Point mutations in an antibody Fv directed at a Sphingomonas NucS domain protein

The surface covered by the Fv consisted of a loop-rich stretch flanked by helices, and it mixed acidic, basic and nonpolar side chains. It belonged to an endonuclease NucS C-terminal domain-containing protein from an unclassified Sphingomonas. All structures and binding effects described here were computed, and none was measured.

Target sequence: MDLADTITADANFLREREMQTQVRLQLGTLEPGLVAIDGAIEVSVATGRIDILARDAEGRTVVIELKPGKCPAGALEQLLAYAYDIEQEHGTGVRAMLVAGSFSDRIRAAARRAGGVELRTYAYSLNFATLA

Starting Fv: VH: DVQLQESGPSLVKPSQTLSLTCSVTGDSSTVWRLSWIRKFPGNRLEYMGYVALGGSTHYNPSLKSRISITRDTSKNQYYLDLNSVTTEDTATYYCANRANSYWGQGTLVTVSA VL: DIVLTQSPATLSVTPGNSVSLSCRASQSVDFRLHWYQQKSHESPRLLIKATDERVSGIPSRFSGSGSGTDFTLSINSVETEDFGMYFCQQSYNRPKTFGGGTKLEIK

Residues were numbered sequentially along each chain. At the start, the heavy chain lay against target L53, I86, E89 and H90, the light chain faced target R17, Q20, R24 and R49, and both reached target S44. Each mutant was compared with the parent sequence, meaning the best design up to that point.

(1) Heavy L53K lowered predicted affinity. The CDR-H2 leucine had made a backbone hydrogen bond with target E89, whereas lysine only grazed that residue and formed no salt bridge. Light N93 also lost its hydrogen bond to target R49. New polar contacts from heavy W32 and R98 to target D38 evidently did not compensate.

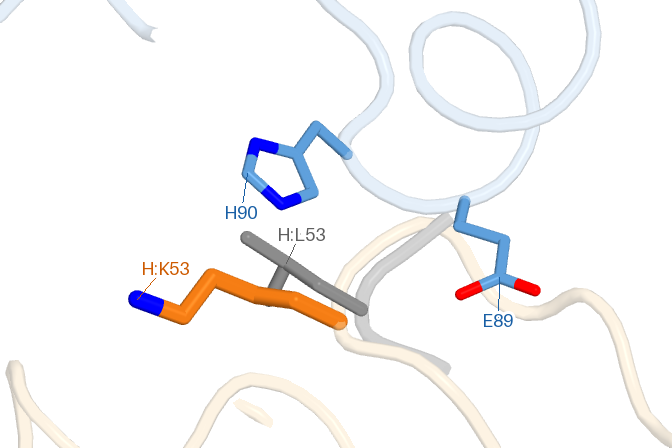
Heavy L53K beside target E89 and H90, with the old side chain gray, the new one orange and target residues blue. Throughout, dashed lines are the polar contacts of just the one model drawn; the description keeps to bonds found in a majority of the models.

(2) With heavy R33L, the Fv was far less likely to bind, by the model. The CDR-H1 arginine had formed a salt bridge with target E89 and a hydrogen bond to the backbone of target S44, tying together two parts of the surface. Leucine could supply neither, which probably explained why the mutant had no reliable docked structure.

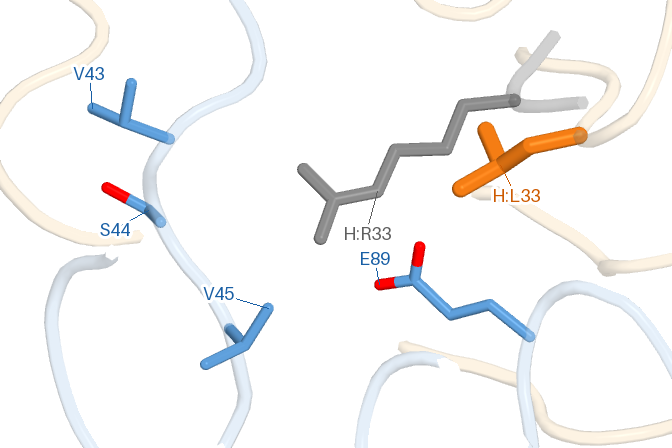
Heavy R33L with target V43, S44, V45 and E89.

(3) Predicted affinity fell with light K49T. This framework lysine had only brushed target D38 and G39, and threonine made no lasting contact. Light F31 came away from target Q20, and light Y92 and N93 lost contacts with target R49, although heavy W32 and R98 gained some along the target loop. A long, positive side chain may have suited the acidic neighborhood of target D38.

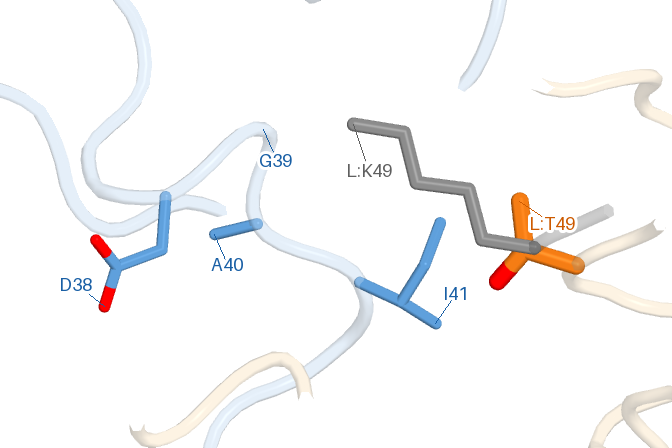
Light K49T with target D38, G39, A40 and I41.

(4) Light P95N raised predicted affinity, and the mutant became the parent sequence. Neither residue touched the target consistently, so the effect was presumably indirect, perhaps a relaxation of CDR-L3 once the proline ring was gone. Light S91 gained a hydrogen bond to target E42, while heavy R98 formed a salt bridge with target D38 and packed against V43. Hydrogen bonds from light N93 to target R49 and from light R94 to target S44 were lost.

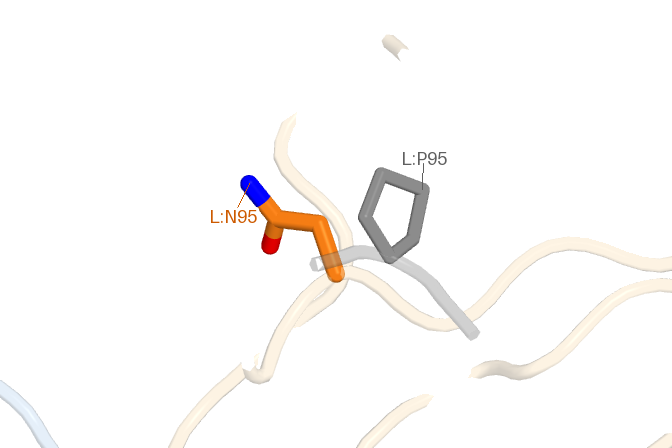
Light P95N, with no target residue near enough to be drawn.

(5) Heavy G54D caused a large fall in predicted affinity. The glycine had been hydrogen bonded, backbone to backbone, with target E89, and the mutant could not be placed with confidence. Aspartate probably crowded this close approach and brought negative charge to an already acidic helix end.

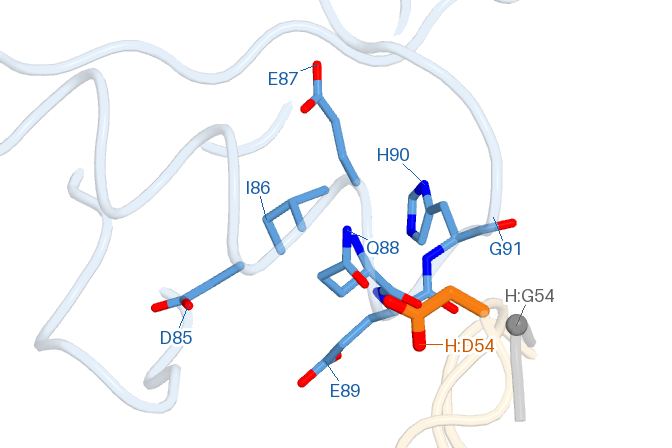
Heavy G54D, laid onto the pose of the parent sequence, with target D85 through G91.

(6) The light R32K mutant was less likely to bind, by the model. The CDR-L1 arginine had packed against target E42 and R49, forming a salt bridge with the former despite sharing the charge of the latter. Lysine kept the packing but not the bridge, and light S91 lost its hydrogen bond to target E42. Positive charge alone was apparently insufficient, and the broad, flat end of arginine may have fitted better.

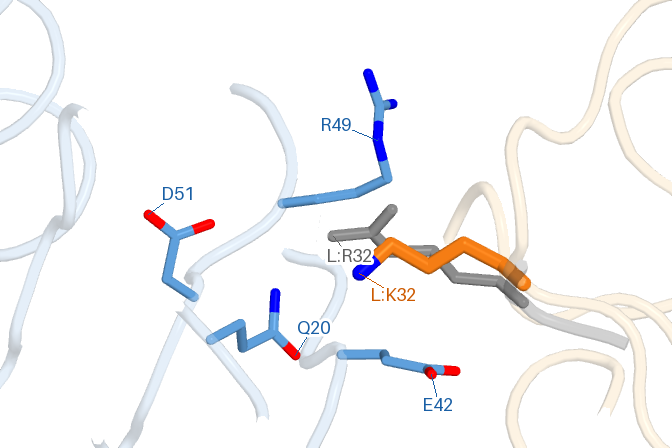
Light R32K with target Q20, E42, R49 and D51.

(7) Predicted affinity dropped sharply with light E53P. The CDR-L2 glutamate had formed a salt bridge with target R24, while proline made only marginal contact with target R17. Light S91 exchanged its hydrogen bond to target E42 for packing. The mutation removed an acid facing a basic patch and may also have distorted the backbone; these effects could not be separated.

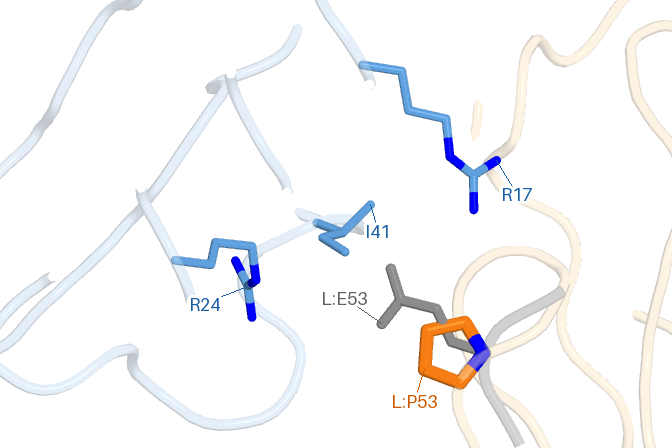
Light E53P with target R17, R24 and I41.

(8) Light Y92Q made binding less likely, by the model. The CDR-L3 tyrosine had packed against target R49 and hydrogen bonded to it, while its backbone bonded to target S44 and R49. Glutamine retained only the backbone bond to R49, and the bond from light S91 to target E42 disappeared. Aromatic rings pack well against arginine, so loss of the ring was a plausible cause.

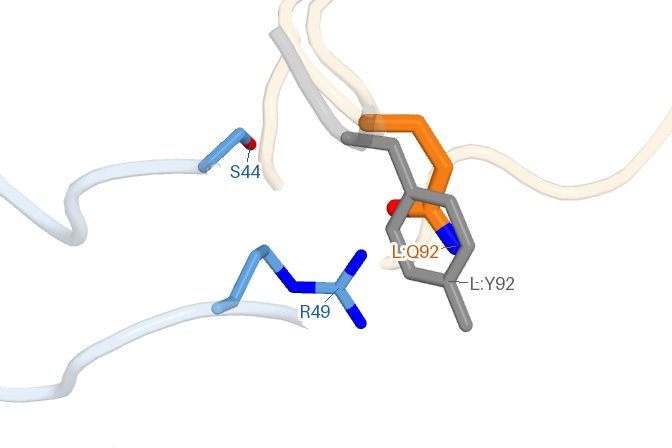
Light Y92Q with target S44 and R49.

(9) For heavy Y50N, predicted affinity fell steeply. The CDR-H2 tyrosine had both packed against target E89 and hydrogen bonded to it, and the mutant yielded no dependable pose. Asparagine, though polar, was probably too short to reach the glutamate or fill the space left by the ring.

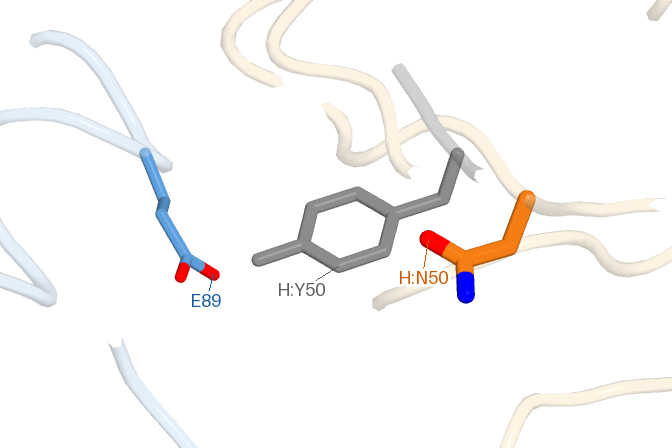
Heavy Y50N with target E89.

(10) Light R32Y left predicted affinity about the same, and the mutation was not kept. Tyrosine preserved the packing against target E42 and R49, giving up both the salt bridge to E42 and the like-charge approach to R49. Those changes may have offset each other. Together with the lysine mutant, this suggested that a broad, planar side chain mattered more here than charge.

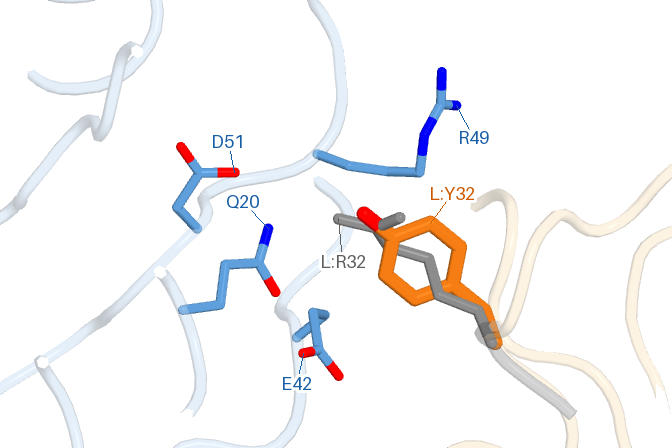
Light R32Y with target Q20, E42, R49 and D51.

(11) Heavy L53R reduced predicted affinity. In the current parent sequence the leucine packed against target H90, whereas arginine scarcely met target E89 or H90. Light S91 also lost its hydrogen bond to target E42, and light Y92 lost bonds to target S44 and R49. As with lysine, a long charged side chain seemed to fit this position less well than leucine.

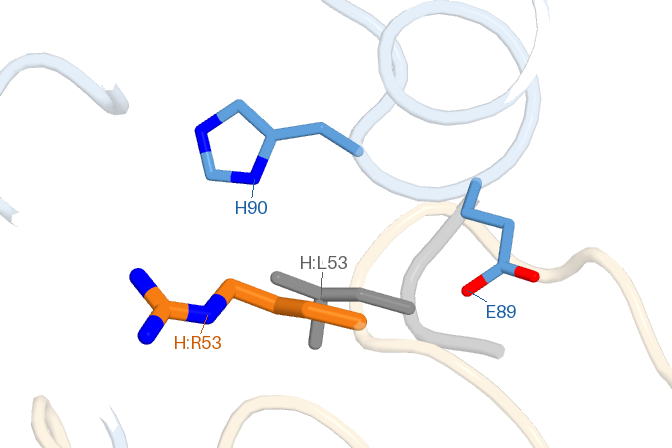
Heavy L53R with target E89 and H90.

(12) With heavy R98I, predicted affinity rose greatly, and the mutant became the parent sequence. The CDR-H3 arginine had formed a salt bridge with target D38, hydrogen bonded to the backbone of E42 and packed against V43. Isoleucine instead packed against target I41 and E42. Heavy W32 left target V43, packed against E42 and bonded to the backbone of I37, while heavy R33 gained a salt bridge with target E42. The compact nonpolar side chain probably let the target loop settle more closely, outweighing the loss of bonds from light E53 to target R24 and light S91 to target E42.

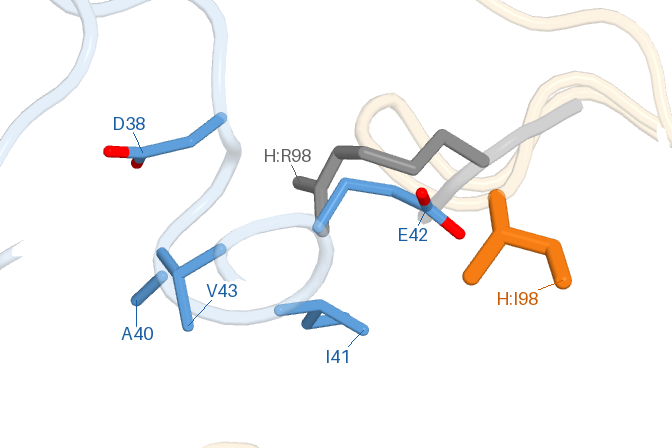
Heavy R98I with target D38, A40, I41, E42 and V43.

(13) The heavy A52R mutant was much less likely to bind, by the model. The CDR-H2 alanine had packed against target E89, and arginine kept that contact while adding a salt bridge. However, heavy Y50 lost both its packing and its hydrogen bond with target E89, and light K49 came away from target A40. The bulky arginine appeared to displace a more valuable partner of the glutamate.

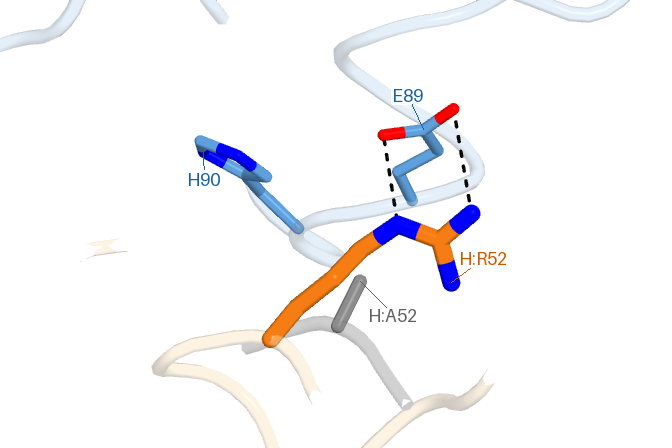
Heavy A52R with target E89 and H90.

(14) Predicted affinity was essentially unchanged by light Y92F, which was not carried forward. Phenylalanine kept the packing against target R49 and the backbone bonds to target S44 and R49, losing only the side-chain hydrogen bond. Set beside the glutamine mutant, this indicated that the ring mattered and the hydroxyl was dispensable.

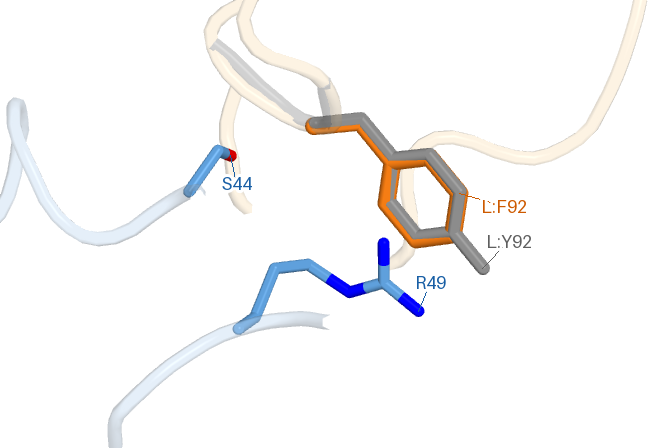
Light Y92F with target S44 and R49.

(15) Heavy S29L brought a fall in predicted affinity. Serine and leucine alike lay at the fringe of target R55, so local contacts did not explain the result. Elsewhere, heavy W32 lost its hold on target I37 and light L46 left target I41, although heavy R33 gained a hydrogen bond to target E42 and light E53 regained its salt bridge with target R24. A shift in CDR-H1 may have been responsible.

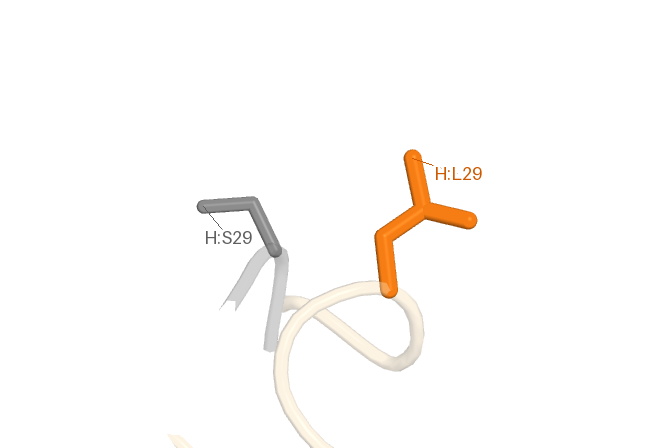
Heavy S29L, with no target residue within drawing range.

The best design overall carried light P95N+heavy R98I. It had a confidently modelled interface and a much higher predicted affinity than the starting Fv.

Final Fv: VH: DVQLQESGPSLVKPSQTLSLTCSVTGDSSTVWRLSWIRKFPGNRLEYMGYVALGGSTHYNPSLKSRISITRDTSKNQYYLDLNSVTTEDTATYYCANIANSYWGQGTLVTVSA VL: DIVLTQSPATLSVTPGNSVSLSCRASQSVDFRLHWYQQKSHESPRLLIKATDERVSGIPSRFSGSGSGTDFTLSINSVETEDFGMYFCQQSYNRNKTFGGGTKLEIK

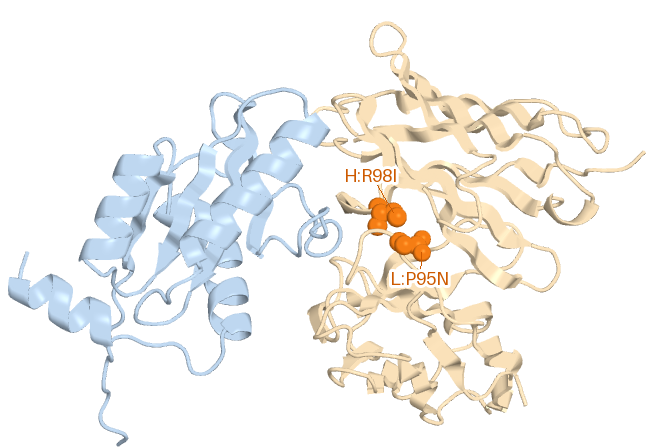
The final complex, with the target pale blue, the Fv pale orange and side chains that differ from the start as orange spheres.

Overall, the predictions favored a close fit around target E89, with arginine at heavy 33, tyrosine at heavy 50, small residues at heavy 52 and 54, and leucine at heavy 53 against target H90. Along the target loop from I37 to E42, they favored nonpolar isoleucine at heavy 98 and a retained lysine at light 49. Heavy W32, itself never mutated, spanned this loop and target L53, I86 and H90. Target R49 was best matched by an aromatic ring at light 92 and a planar side chain at light 32, and the basic patch of target R17 and R24 by glutamate at light 53. Asparagine was preferred to proline at light 95. The predictions disfavored proline at light 53, leucine at heavy 29, and any of the charged replacements tried at heavy 52 to 54, even one that formed a new salt bridge.